The target is a beta/gamma crystallin 'Greek key' domain-containing protein from Bacillales.

Target sequence: MIYNHLGYDLDVRASVNTFYEHINGDGHKYTLLSGESQEYVGDWWNDRISSVRVGPKTLVILFEHRGFKGRIKYLENLGDTPQLFNIHQGWSNDKISSIVTYRLC

Starting nanobody, numbered sequentially along the chain: QVQLQESGGGLVQAGGSLRLSCAASGYTFSIVVRAWYRQAPGKEREFVAAINRDGGTLYADSVKGRFTISRDNAKNTVYLQMNSLKPEDTAVYYCAALTNRRGRPPRYWGQGTQVTVSS

Backbone model:
Amino acid sequence: MIYNHLGYDLDVRASVNTFYEHINGDGHKYTLLSGESQEYVGDWWNDRISSVRVGPKTLVILFEHRGFKGRIKYLENLGDTPQLFNIHQGWSNDKISSIVTYRLC
Amino acid sequence: QVQLQESGGGLVQAGGSLRLSCAASGYTFSIVVRAWYRQAPGKEREFVAAINRDGGTLYADSVKGRFTISRDNAKNTVYLQMNSLKPEDTAVYYCAALTNRRGRPPRYWGQGTQVTVSS
């Protein structure tokens, strides 16, 4: 798993996104700041992510395959507080391999 | 830096069709998702449709079956074909380019194009 936010400086303290092994924010976890991305979530996390707490004013896009390919799921939080999404239903159940996140203005 | 220019908006009667275009220029190699959003007066901007590098698409429920996003890679252009238009589709439509450059993936917006659907 590669976390690539050194040299990254957008509203980092306001927008933290947390990715969880199990639904309802349970199990192992890791974070990305809004604006960060992963071309590959890593061998351990590949096909393991089941819920995501999306930070304020943030769009998280989940991709089925590495390199931002395959089917897409949008998790959009327009609010001022983190919002939890369970992704265990549909095509995205344990099939996420790459992720982008964007701060919404 | 990516520049986006929308075109194709206008006035159309309910039940009609329009095709919007969004031409991208500049550093377009880094674009991972092209998308359309819309904003009606007094409402929040909302997602309409997206397309990724390999042709995977996503649509808002409100437009599914009526709108189609597509792209022409040779022209760096995405299209939104809007059929069976309704008055509630009236909005300014914005295209977006979601990029992934290591460190700081930027997001770019066009200036918008007005779509007005009359009854």

All structures and effects on binding described here are computed predictions, not measurements.

Following Leu98Ser, the nanobody is predicted to bind far worse than the starting design, which remains the baseline. Leu98, in the binder's CDR3, rests against target Tyr102, whereas the variant cannot be placed reliably on the target. Serine probably offers too little surface to cover the aromatic ring.

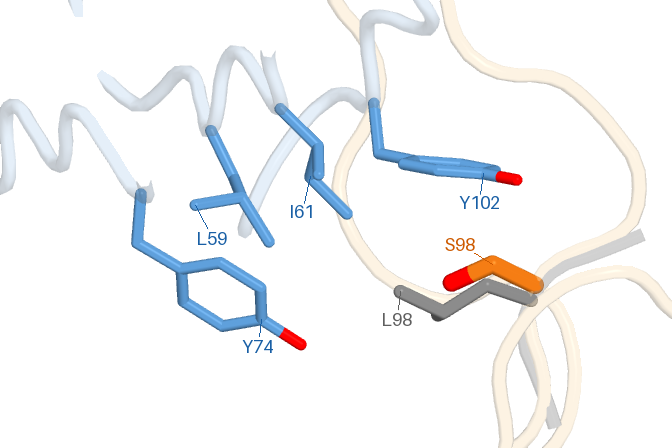
Leu98Ser overlaid on the baseline pose, with the old side chain gray, the new one orange and target Leu59, Ile61, Tyr74 and Tyr102 blue. Dashes in these pictures mark polar contacts in a single prediction; the discussion ignores those that don't recur across predictions.

The Thr99Phe mutation reduces predicted affinity and is dropped. Thr99, also in CDR3, hydrogen-bonds through its backbone to target Tyr102, and the variant has no well-defined binding mode. That bond does not require threonine, so the bulky ring may act indirectly by disturbing the loop.

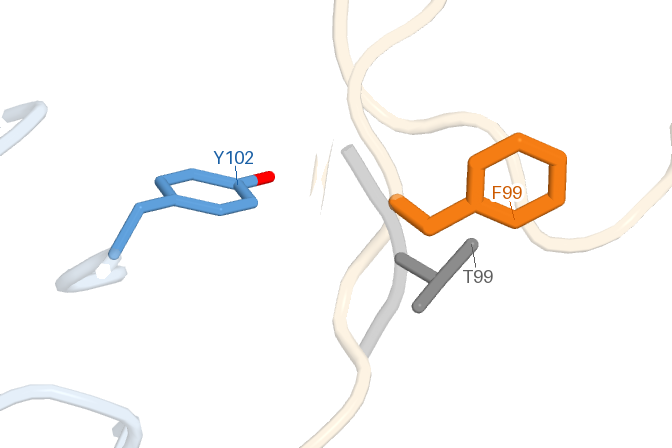
Thr99Phe beside target Tyr102.

After Thr99Ile, the modelled affinity is also lower, and threonine stays. The complex is too uncertain to show whether the backbone bond to target Tyr102 survives. Isoleucine shares threonine's branching, which suggests that the smaller size or the hydroxyl is what matters.

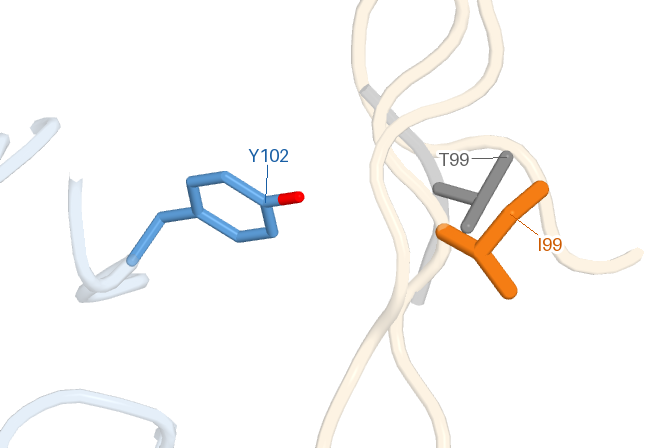
Thr99Ile beside target Tyr102.

Predicted affinity for the Arg107Ser variant goes down, leaving the baseline unchanged. Arg107 in CDR3 lies against target Tyr102, while serine yields no dependable pose. A long arginine side chain can stretch along an aromatic ring that serine probably cannot reach.

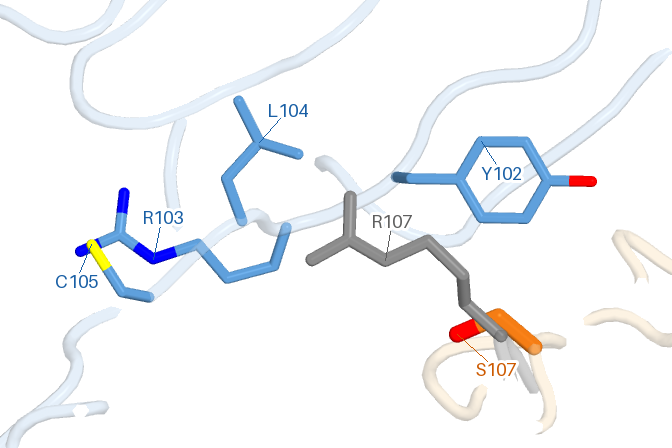
Arg107Ser with target Tyr102, Arg103, Leu104 and Cys105.

The Asn52Ser variant is expected to associate with the target more readily, and it becomes the baseline. In CDR2, Asn52 hydrogen-bonds to the backbone of target Gly70 and contacts target Ile72. Serine keeps the bond and gives up the contact, so a smaller polar group may fit more comfortably against this target loop.

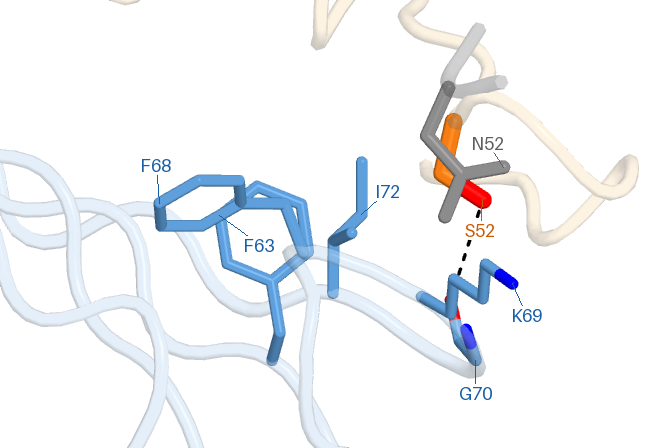
Asn52Ser with target Phe63, Phe68, Lys69, Gly70 and Ile72.

Leu58Glu is flagged as probably much looser in the predictions than the Asn52Ser baseline, and it is set aside. Leu58 in CDR2 covers Ile72 and Tyr74 on a target strand, and no reliable complex emerges with glutamate. In this background, the interface may be unable to offset the cost of a charge beside those largely nonpolar side chains.

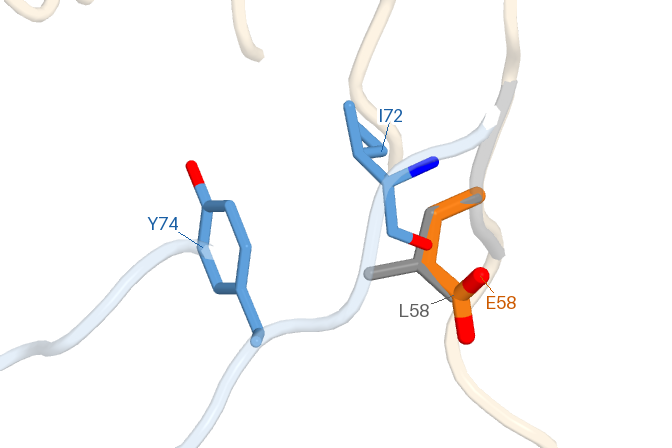
Leu58Glu overlaid on the baseline pose, with target Ile72 and Tyr74.

Following Leu98Ile, the target is predicted to be bound far more weakly, so leucine is retained. Its contact with target Tyr102 gives way to an unresolved pose. The two side chains match in size and are similarly hydrophobic, which points to shape: branching next to the backbone may fit poorly here.

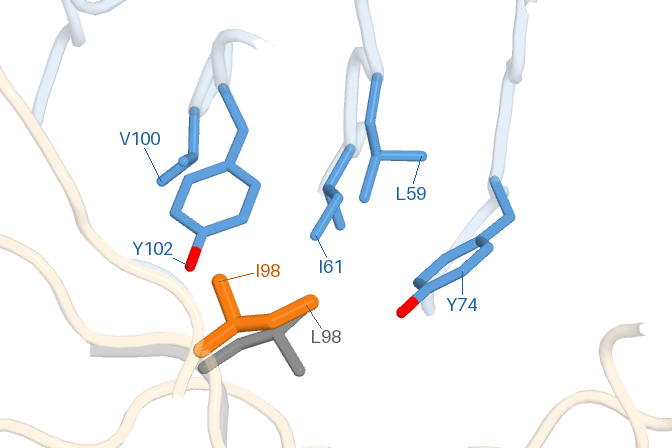
Leu98Ile with target Leu59, Ile61, Tyr74, Val100 and Tyr102.

The Arg107Pro mutation sharply reduces computed affinity and is not kept. In the current baseline Arg107 only grazes target Leu104, so lost contact hardly explains the result. The variant has no trustworthy pose, and proline may restrict the CDR3 backbone unfavorably.

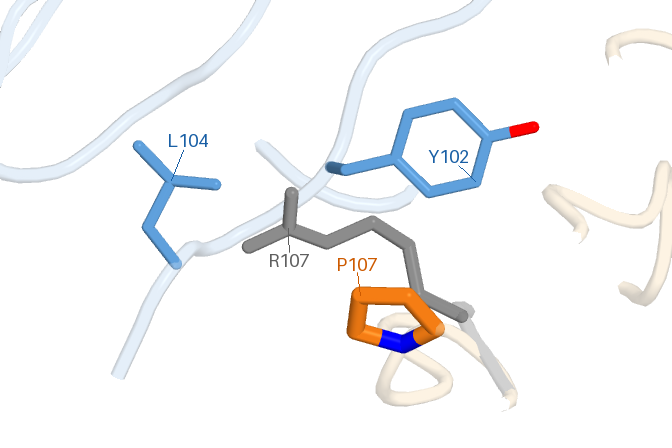
Arg107Pro overlaid on the baseline pose, with target Tyr102 and Leu104.

After Thr57Leu, the expected affinity is much lower, and the baseline stands. Thr57 in CDR2 makes no consistent contact with the target, and the variant's placement is uncertain. The contacts do not explain the loss, though an effect on the shape of CDR2 is possible.

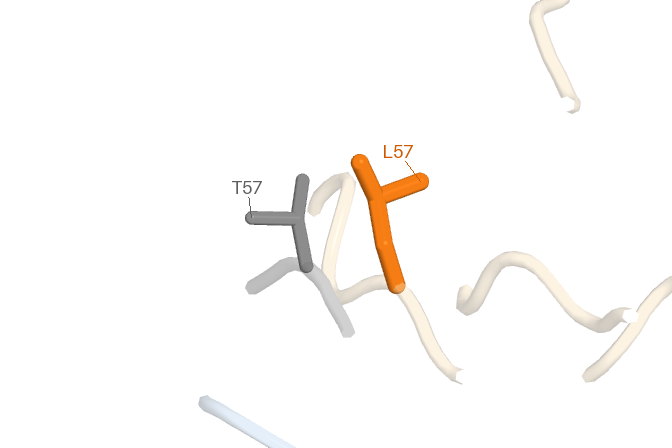
Thr57Leu, with no target residue near enough to be drawn.

Predicted affinity for the Leu98His variant stays about the same, and leucine remains in the baseline. Histidine preserves the contact with target Tyr102, adds one with target Ile61 and hydrogen-bonds to target Tyr74. Binder Ser52 also comes to touch target Phe63. The cost of partly burying a polar ring may cancel these additions.

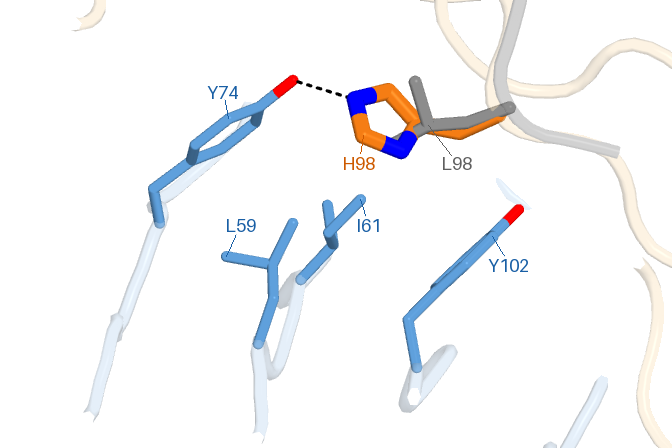
Leu98His with target Leu59, Ile61, Tyr74 and Tyr102.

The Ile51Trp variant is predicted to associate far less readily than the baseline and is discarded. Ile51 in CDR2 only brushes target Ile72, and tryptophan leaves the binding mode undetermined. With so little direct contact to lose, the large ring more likely disrupts the nanobody's own packing beneath CDR2.

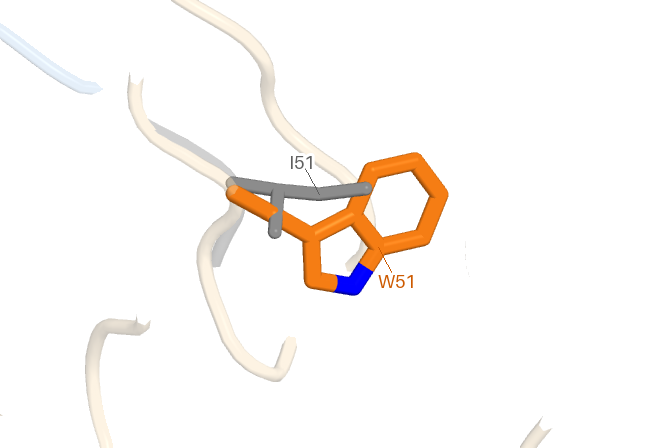
Ile51Trp overlaid on the baseline pose, with no target residue near enough to be drawn.

Pro106Tyr is flagged as probably much tighter in the predictions, making Asn52Ser + Pro106Tyr the baseline. Pro106 in CDR3 sits against target Tyr102, which the new tyrosine scarcely touches. Elsewhere, binder framework residue Tyr37 gains a hydrogen bond and packing with target Tyr74, binder Leu98 reaches target Ile61, and binder Ala50 loses contact with target Tyr74. The benefit therefore appears indirect, perhaps because replacing a rigid proline lets CDR3 and the framework settle differently.

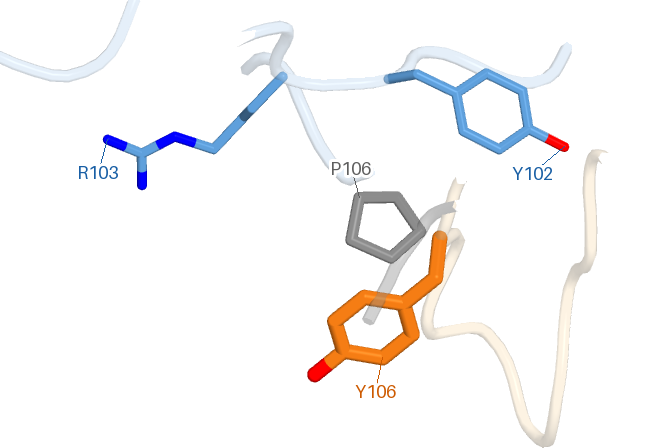
Pro106Tyr with target Tyr102 and Arg103.

Following Leu58Glu on this new baseline, the target is predicted to be bound better, and the mutation is carried forward. Like leucine, glutamate lies against target Ile72 and Tyr74, presumably through its methylene groups. Binder Tyr37 gains a hydrogen bond to target Glu76, while binder Ala50 and Arg107 pick up contacts with target Tyr74 and Tyr102, respectively. Arg107 loses a salt bridge to target Glu76, and binder Leu98 leaves target Ile61. The same mutation fares far worse without Pro106Tyr, so its value depends on that change, possibly through how the nanobody is seated.

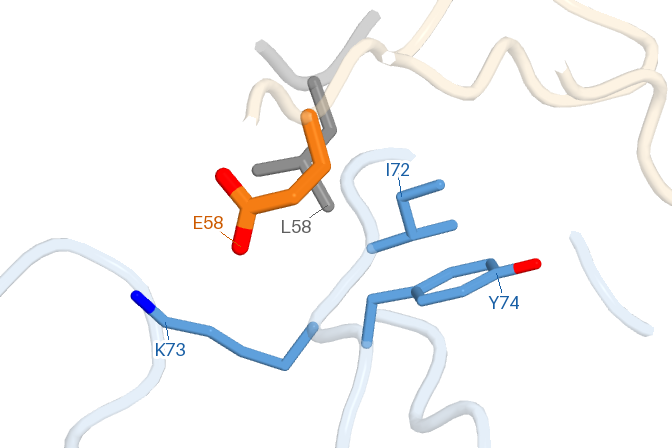
Leu58Glu with target Ile72, Lys73 and Tyr74.

The Ser52Phe mutation greatly reduces modelled affinity, so serine stays. Ser52 hydrogen-bonds to the backbone of target Gly70, whereas the variant gives no credible complex. The phenylalanine side chain cannot make that bond and probably crowds a site where serine already outperforms asparagine.

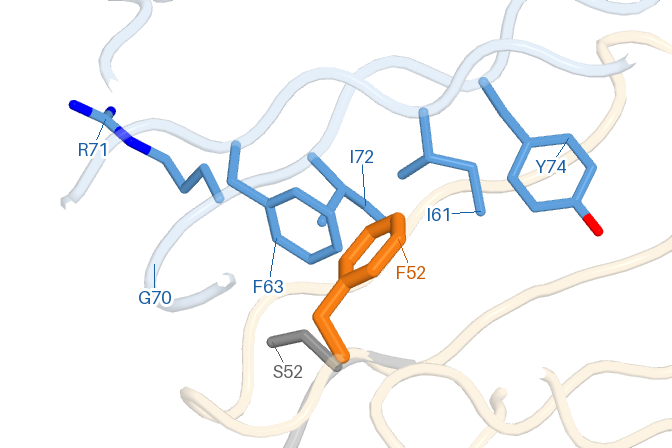
Ser52Phe overlaid on the baseline pose, with target residues including Phe63, Gly70 and Ile72.

After Leu98Pro, the predicted affinity is about the same, and the baseline is kept. Leucine contacts target Tyr74 and Tyr102, while proline meets target Leu59 and Tyr102 in a shifted pose. Binder Asn100 gains packing with target Gly35 and hydrogen bonds to the backbones of target Gly35 and Thr101. In exchange, binder Val32 and Val33 lose target Phe68 and Phe63, respectively, and binder Ser52 loses its bond to target Gly70. These changes appear to balance.

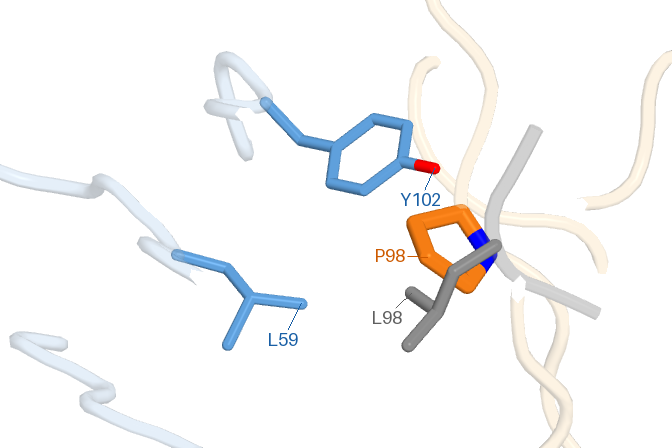
Leu98Pro with target Leu59 and Tyr102, the baseline binder overlaid on the variant's pose.

Predicted affinity for the Asn100Ser variant goes down, and asparagine is retained. At this CDR3 position, both residues hydrogen-bond to target Ser37 and touch target Phe68. The contacts therefore do not account for the difference, although asparagine's longer reach might give better geometry.

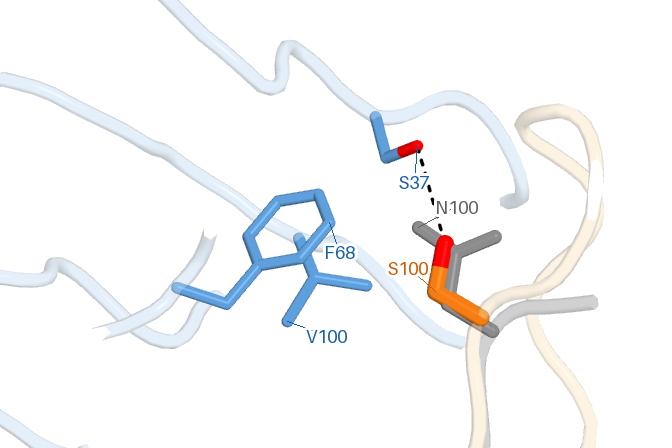
Asn100Ser with target Ser37, Phe68 and Val100.

The best variant overall is Asn52Ser + Leu58Glu + Pro106Tyr, which has a confidently modelled interface and is predicted to bind far better than the starting design.

Final sequence: QVQLQESGGGLVQAGGSLRLSCAASGYTFSIVVRAWYRQAPGKEREFVAAISRDGGTEYADSVKGRFTISRDNAKNTVYLQMNSLKPEDTAVYYCAALTNRRGRPYRYWGQGTQVTVSS

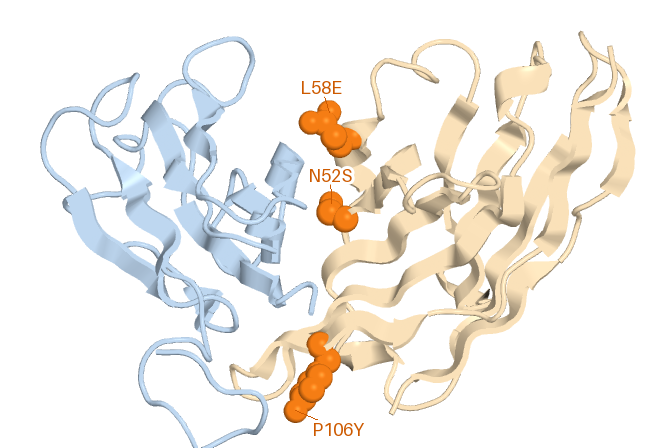
The whole final complex, with the target pale blue, the binder pale orange and the Asn52Ser, Leu58Glu and Pro106Tyr side chains as orange spheres.

The predictions favor a binder that covers the target's strand residues Ile72, Tyr74 and Tyr102 and adds hydrogen bonds around them. Binder Tyr37, Phe47, Ala50, Glu58 and Leu98 surround target Tyr74, while binder Leu98, Thr99, Pro105 and Arg107 engage target Tyr102. Binder Val32 and Val33 supply nonpolar contacts to target Phe68, Phe63 and Ile61, and binder Ser52 and Asp54 bond to the backbone of target Gly70.

On the binder, the preferred side chains are a small hydrogen-bonding serine at 52, threonine at 99, asparagine at 100, tyrosine at 106 and a long arginine at 107. Glutamate at 58 is favored only alongside Tyr106. Position 98 needs a shape that fits against target Tyr102, which leucine, histidine and proline provide about equally. The predictions disfavor serine or isoleucine at 98, bulky aromatics at 51 and 52, larger hydrophobic replacements for Thr57 and Thr99, and serine or proline at 107. Positions that hardly touch the target, such as 51, 57 and 106, can still have large effects on predicted binding.